# Design review: a four-stranded minibinder against a nucleotidyltransferase domain

The target is a nucleotidyltransferase domain-containing protein from Hydrogenimonas thermophila, possibly one domain of a longer chain. The binder is a 63-residue minibinder with four strands and a helix.

Target sequence: MFYEKSRIYGTTKKLDIETLKKFFNDKRLSFVKVALLFGSRAEGKEHLRSDYDFALLMDEKADDGWGVKAKAYDLIGEIFDLDECDFDIVDLSCANSCIIDSIKDSFIILKGSEDEVSRVFTKYNK

Starting binder sequence: NPPRLRINIVVRRKEDGFKIYVFATENHRLLETAYAESEEELREVVAYLRRKYGADDAPVRIY

In silico complex, binder last:
Amino acid sequence: MFYEKSRIYGTTKKLDIETLKKFFNDKRLSFVKVALLFGSRAEGKEHLRSDYDFALLMDEKADDGWGVKAKAYDLIGEIFDLDECDFDIVDLSCANSCIIDSIKDSFIILKGSEDEVSRVFTKYNK
Amino acid sequence: NPPRLRINIVVRRKEDGFKIYVFATENHRLLETAYAESEEELREVVAYLRRKYGADDAPVRIY
Repeated sequence: MFYEKSRIYGTTKKLDIETLKKFFNDKRLSFVKVALLFGSRAEGKEHLRSDYDFALLMDEKADDGWGVKAKAYDLIGEIFDLDECDFDIVDLSCANSCIIDSIKDSFIILKGSEDEVSRVFTKYNK
Repeated sequence: NPPRLRINIVVRRKEDGFKIYVFATENHRLLETAYAESEEELREVVAYLRRKYGADDAPVRIY
């Protein structure tokens, strides 16, 4: 049985796309090379407690990627002023094909060039 | 028997303690976080998390 975090009480802080782009340009997030917003907030279908779903390509070689993922949670929480229950991170370097397919159907680029993003999705196409 | 779940425990050193992240190994999702103010408390929190998830052999990485 898996346990999942989610916001039970209150509302998730509202951050517009321009603000999210500015926040991802913080120097402390320089190891994040591509950042995509996907899910309900990218589709305009969010409710007051909806998470921010971020898909990240990160340039870090900590162990099995666990260290860099924890670092991203820590810094995004601090820089964006979000609780851990308000966002989720998908690591684009190791996401399964089902997750990748759902992201590439509907996403907003927060950081990275269109070429960089295209190369990420081309990696999972045959 | 309590459910078993494979987890990875990641610890980040902070100025006044340790921030602990519990990830599910299967899908890499963050399950919960915790905080410890000392190395002794960190050991207690890790032991608790291992029991909670039925994961006596859960790896711990400290950064």

Structures and binding changes alike are a computational model's predictions; nothing here was observed in an experiment.

## The site and the starting interface

The target offered a greasy, aromatic strip along its helical residues, with W66, A70 and Y73 at its core. Acids surrounded it: D64, D74, E84 and D88. Lysines K5, K69 and K71 added positive charge, and M1, F2 and Y3 lay at one edge.

The binder met this site mostly with its strands. N8, V10, F23 and H28 packed against W66; V10, Y21 and F23 also reached A70, and Y21 and F23 reached Y73. L30 lay against K5, Y73 and E84. Around them, R12 and K14 paired with D74, K19 with E84, R29 with D88 and R61 with D64. H28 also made a hydrogen bond to K69 through its backbone, and Y63 packed on D63 and G67.

## The strand face over A70 and Y73

The first variant, L30A/L31H, changed two neighbors on strand 3. The binder's L30 packed on K5, Y73 and E84, while L31 only grazed Y3. It seems, from the model, that this variant is predicted to bind the target far less strongly than the incumbent, which was still the starting design. The model settled on no reliable docked arrangement, so new contacts could not be read. Alanine's much smaller side chain probably gave up greasy contact at Y73, though L31H may have contributed.

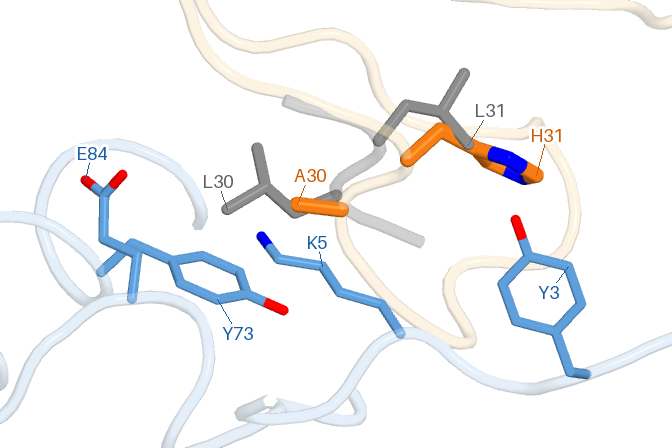
Close-up of L30A and L31H, with the old side chains gray, the new ones orange and target residues Y3, K5, Y73 and E84 blue. These views use one predicted model apiece and draw its polar contacts as dashes; the text counts only contacts that most of the models share.

Next came Y21R/E26D. Y21, on strand 2, packed on A70 and Y73; E26, in a loop, had no lasting contact with the target. Modelled in complex with the target, the variant was seemingly a much weaker binder, and the incumbent stayed. Again no dependable pose emerged. Arginine replaced an aromatic ring with a flexible charged chain, which likely suited the A70 and Y73 surface poorly.

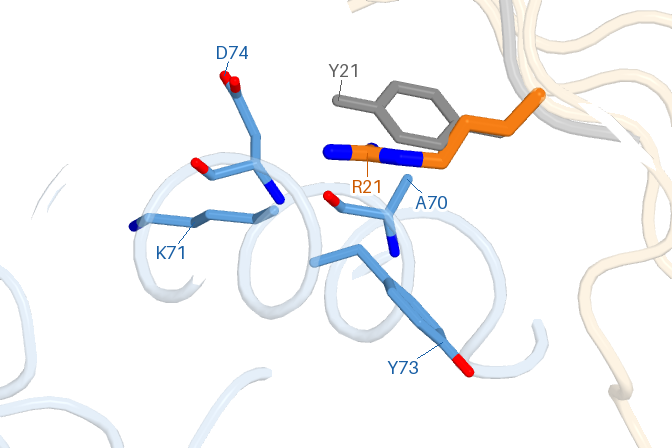
Close-up of Y21R, laid onto the earlier design's pose, near target residues A70, K71, Y73 and D74.

The R12A/F23H/R61Y variant altered three contact residues. R12 packed on A70 and K71 and paired with D74; F23 packed on W66, K69, A70 and Y73; R61 paired with D64. Predicted affinity for the target, set against the incumbent, was far lower, and the mutations were dropped. With no trustworthy pose, the damage could not be divided among them. Two positive charges facing acids had gone, and a greasy ring had become a more polar one, so any of the three could have mattered.

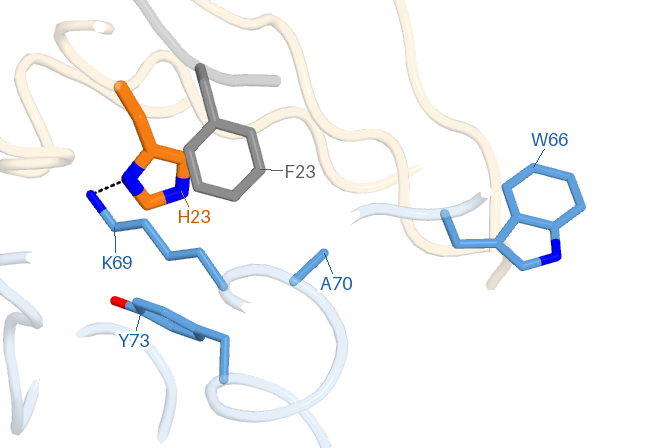
Close-up of F23H beside target residues W66, K69, A70 and Y73.

## The loop by W66 and the acids E84 and D88

T25F/R29S paired a loop mutation with one on strand 3. T25 brushed W66, and R29 formed a salt bridge with D88. What this variant produced, where the target is concerned, was predicted to be weaker binding, so the incumbent remained. F25 did pack on W66, but S29 kept no steady contact. The added aromatic contact apparently did not make up for the lost charge pairing with D88.

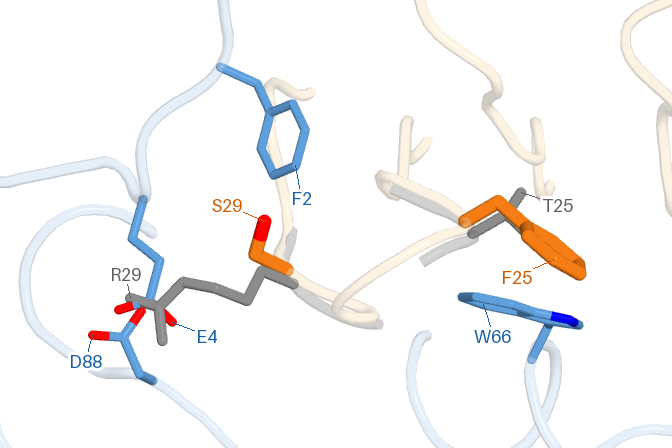
Close-up of T25F and R29S with target residues F2, E4, W66 and D88.

In K19A/L30I, the binder's K19 had paired with E84, and L30 had packed on K5, Y73 and E84. This variant was predicted to bind far less strongly than the incumbent, which was kept. A19 touched nothing steadily, and I30 retained only Y73. The whole pose shifted: H28 exchanged its backbone hydrogen bond to K69 for a side-chain one and packed on K69, while R29 moved against V90. Losing the positive charge opposite E84 is a plausible cause, but the reshaped greasy contact at position 30 could be another.

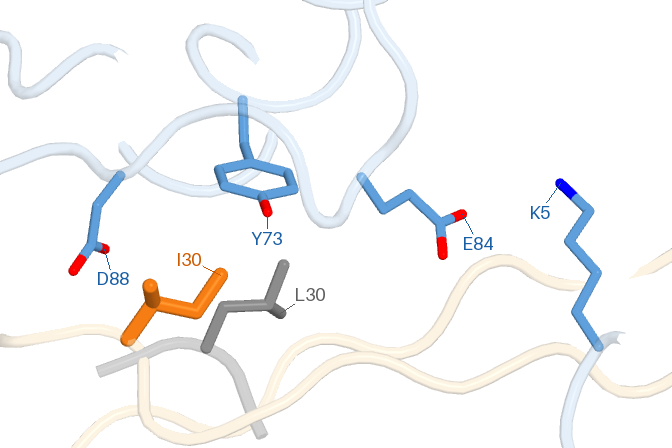
Close-up of L30I with target residues K5, Y73, E84 and D88.

## The N-terminal edge and the outer helix

N1G/P3L/E44R worked at the margins. N1 in the N-terminal loop and E44 on the helix had no steady target contact, and P3 only skimmed M1. Modelled against the target, this variant was seemingly a stronger binder, and it became the new incumbent. The contacts do not explain the predicted gain: G1 and R44 still touched nothing steadily, and L3 met M1 as lightly as proline had. All three mutations were carried forward together, with no way to say which helped.

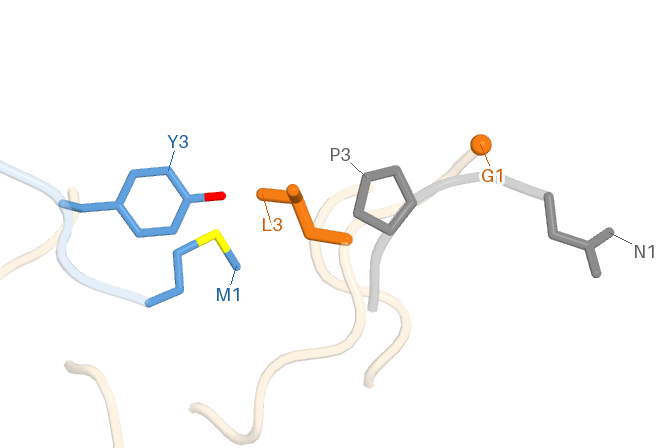
Close-up of N1G and P3L near target residues M1 and Y3.

## The last strand, near D63 and G67

L31P/R61N/Y63S was built on that new incumbent, in which L31 packed on Y3, R61 on W66, and Y63 on D63 and G67. Predicted affinity, compared with the incumbent, was far lower, and the design was left unchanged. No firm pose was found. Proline often disrupts strands, which may have been enough by itself, but the loss of R61's charge and Y63's ring could also have contributed.

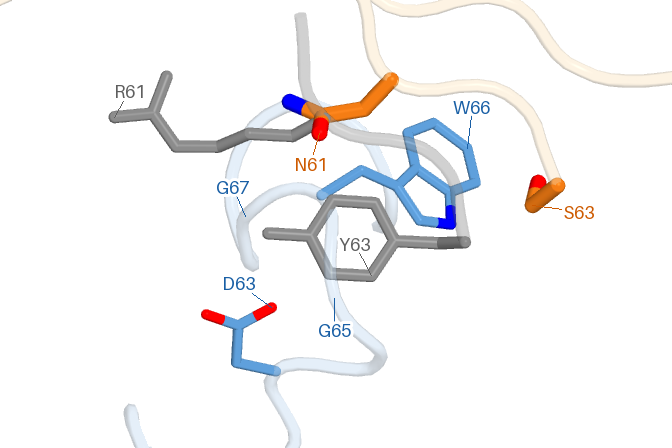
Close-up of R61N and Y63S with target residues D63, G65, W66 and G67.

## W66 and the charged rim

N8I/R29K changed strand 1 and strand 3. N8 packed on W66, and R29 paired with D88. What the two mutations produced at the target was predicted to be tighter binding, and both were carried forward. I8 still packed on W66, now joined by T25, while K29 came only loosely near D88. Isoleucine is greasier than asparagine and probably suited the tryptophan better; lysine at least preserved the positive charge near D88.

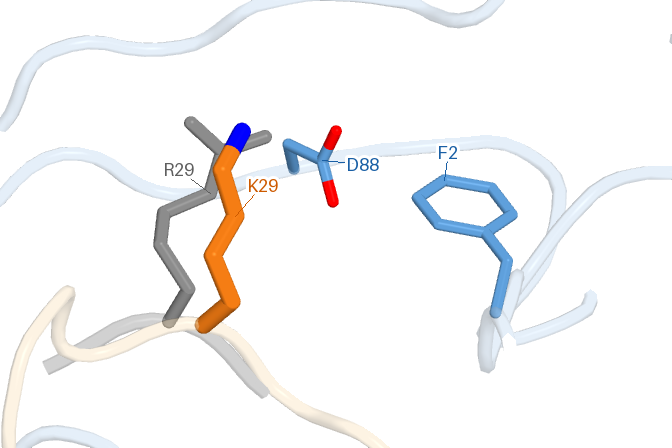
Close-up of R29K with target residues F2 and D88.

A24D/T33V followed. A24, on strand 2, skimmed W66, and T33, on strand 3, packed on E84. This variant was predicted to be a stronger binder than the incumbent, so it took over that role with both mutations. D24 still only skimmed W66, while V33 packed on Y3 as well as E84. K19 gained a salt bridge with D74 in addition to its pairing with E84. Valine's greasier side chain may have favored Y3, but the two mutations were not separated.

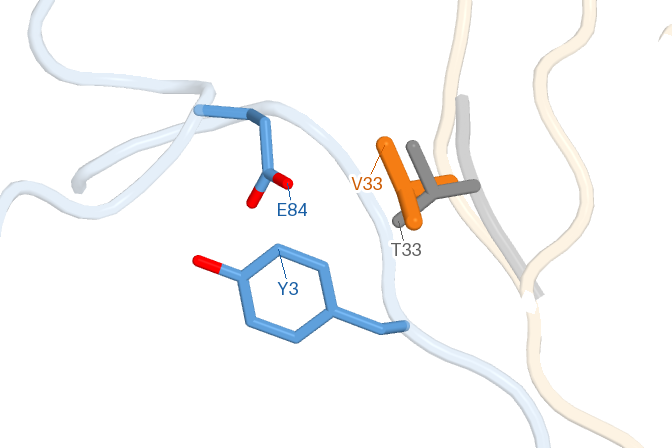
Close-up of T33V with target residues Y3 and E84.

## Returning to Y73 and D64

L30Y/R61I tested a larger side chain where L30 packed on K5 and Y73, and a neutral one where R61 paired with D64. In the model, this variant was seemingly a far weaker binder, and the incumbent held. No convincing pose was available. Isoleucine cannot pair with D64, and tyrosine may have been too bulky for L30's place; the result cannot distinguish the two.

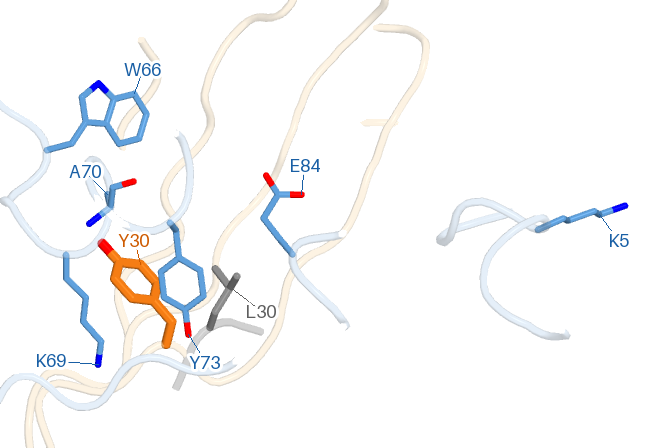
Close-up of L30Y with target residues K5, W66, K69, A70, Y73 and E84.

## The edge by M1 and the acid D74

A34I/E41K concerned A34, which lightly met M1 from strand 3, and E41, a helix residue without steady contact. Predicted affinity for the target was similar to the incumbent's, and the mutations were not adopted. Neither I34 nor K41 made a steady contact, in keeping with positions that carry little of the interface.

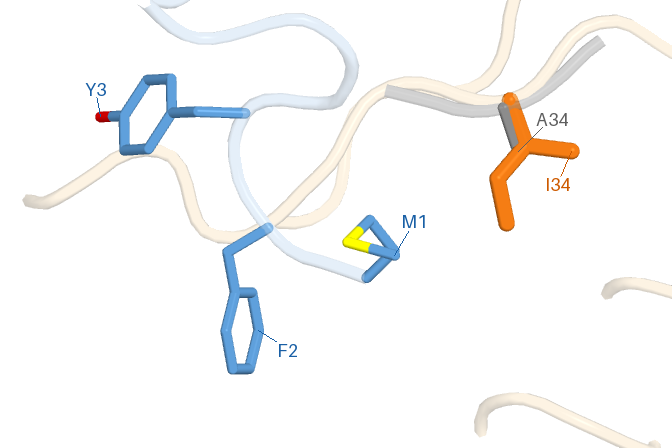
Close-up of A34I with target residues M1, F2 and Y3.

R12K/A34L/V45L returned to the charged residue on strand 1. R12 packed on A70, K71 and D74 and formed a salt bridge with D74; A34 skimmed M1, and V45 on the helix had no steady contact. What came of the change was, by prediction, weaker binding, and the incumbent stayed. K12 packed only on D74, without the salt bridge, while L34 and L45 touched nothing steadily. Arginine's larger charged group probably served this spot better, though the other two mutations were not ruled out.

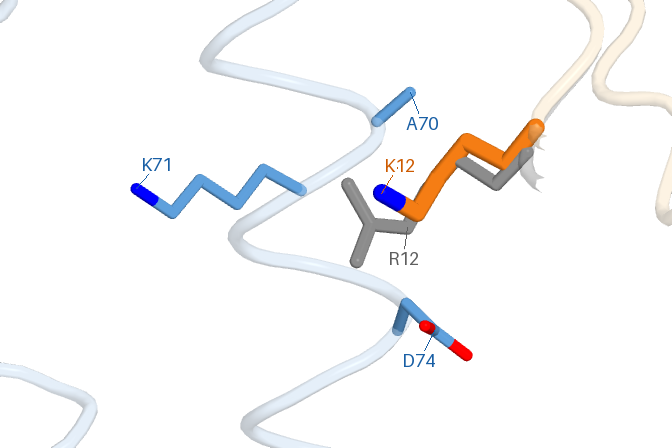
Close-up of R12K with target residues A70, K71 and D74.

K19A/D24E removed the lysine that now paired with both D74 and E84, and lengthened D24, which skimmed W66. The model predicted far weaker binding than for the incumbent, which was retained. A19 had no steady contact, and E24 skimmed W66 much as before. R12's packing on D74, Y21's hydrogen bond to D74 and L30's packing on K5 also disappeared, while Y63 gained a hydrogen bond to D64. Loss of K19's positive charge between two acids is the likeliest reason.

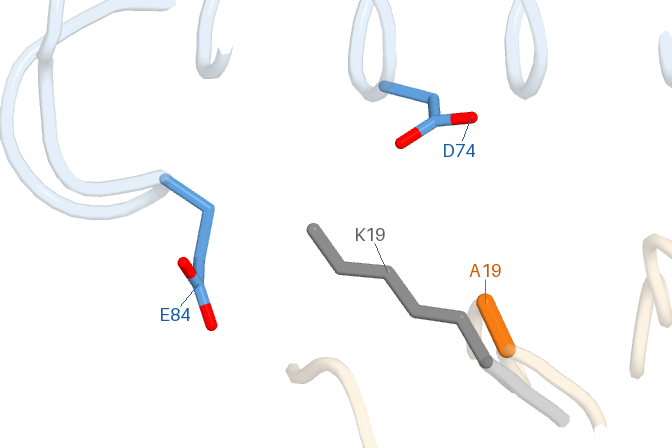
Close-up of K19A with target residues D74 and E84.

## The tyrosines on strands 2 and 3

In Y21N/Y35M, Y21 had packed on A70, Y73 and D74 and hydrogen-bonded to D74, while Y35 had brushed M1 and Y3. Modelled with the target, the variant was seemingly a much weaker binder, and it was set aside. It gave no dependable pose. Asparagine is polar but lacks an aromatic ring, so lost packing at position 21 was a reasonable suspect.

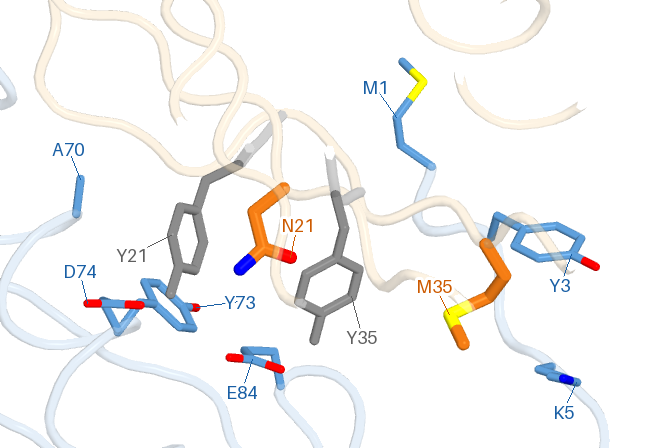
Close-up of Y21N and Y35M with target residues M1, Y3, K5, A70, Y73, D74 and E84.

Y21F/V33T/Y35F kept a ring at both tyrosine positions and restored threonine where V33 had packed on Y3 and E84. Y21 and Y35 began with the contacts just described. Predicted affinity was about equal to the incumbent's, which was left in place. F21 still packed on A70, Y73 and D74 without the hydrogen bond; T33 kept only E84, F35 had no steady contact, and L30 lost K5. The ring at position 21 therefore appeared to matter more than its hydroxyl, unless the changes offset one another.

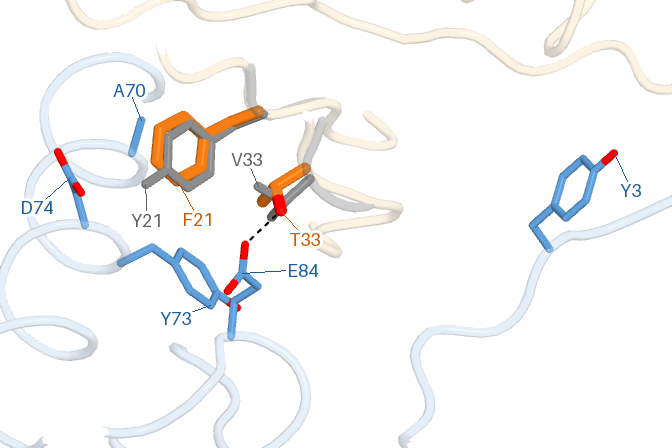
Close-up of Y21F and V33T with target residues Y3, A70, Y73, D74 and E84.

## W66 once more

I8N/D24A put back two earlier residues. I8 packed on W66, and D24 skimmed it. What this reversal produced at the target was predicted to be weaker binding, so I8 and D24 stayed. N8 still packed on W66 and A24 still skimmed it, but T25 no longer packed there. Losing a greasy side chain beside tryptophan fits the result, although D24A may have shared in it.

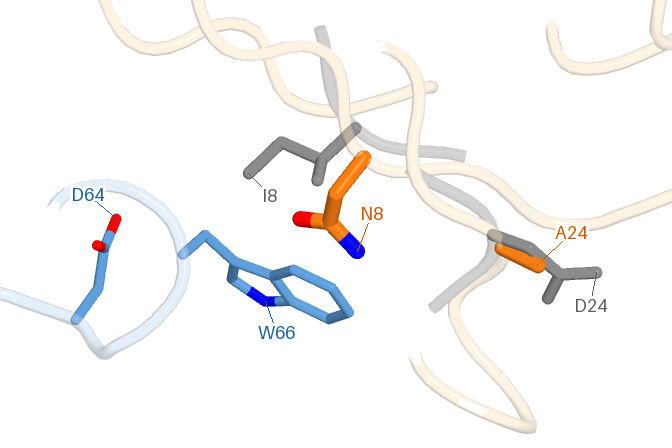
Close-up of I8N and D24A with target residues D64 and W66.

## The design that stood at the end

The best design combined N1G/P3L/E44R, N8I/R29K and A24D/T33V. Its predicted improvement over the starting design was large, and its modelled interface was confident.

Final binder sequence: GPLRLRIIIVVRRKEDGFKIYVFDTENHKLLEVAYAESEEELRRVVAYLRRKYGADDAPVRIY

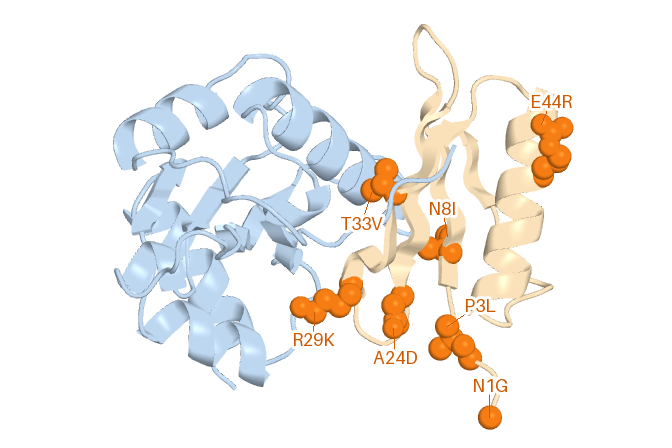
The whole final complex, with the target pale blue, the binder pale orange and the side chains that differ from the start shown as orange spheres.

## What this target wants from a binder

The predictions favor a greasy, partly aromatic strand face against W66, A70 and Y73. Position 21 wants an aromatic ring: phenylalanine was tolerated in combination, while the arginine and asparagine variants fared far worse. Keep F23, and keep leucine at 30, where alanine, isoleucine and tyrosine all appeared in much weaker predicted variants, though always with other mutations. Isoleucine is favored over asparagine at 8, with some doubt because its partners changed too.

Around that face, the target's acids call for positive charge. K19, near D74 and E84, has the most consistent support, since both variants that removed it fell far behind. Arginine looks preferable to lysine at 12, facing D74. At 29, near D88, lysine was acceptable and serine doubtful. R61, opposite D64, is best kept, because every variant that neutralized it did much worse, though never alone. Keep Y63 by G67 as well, on thinner evidence.

Avoid small or neutral replacements at these charged positions, and avoid proline in strand 3. Positions 34 and 41 look permissive. The predicted gain from the N-terminal and helix mutations remains unexplained, so it is safer to keep those three together than to build a rule on any one of them.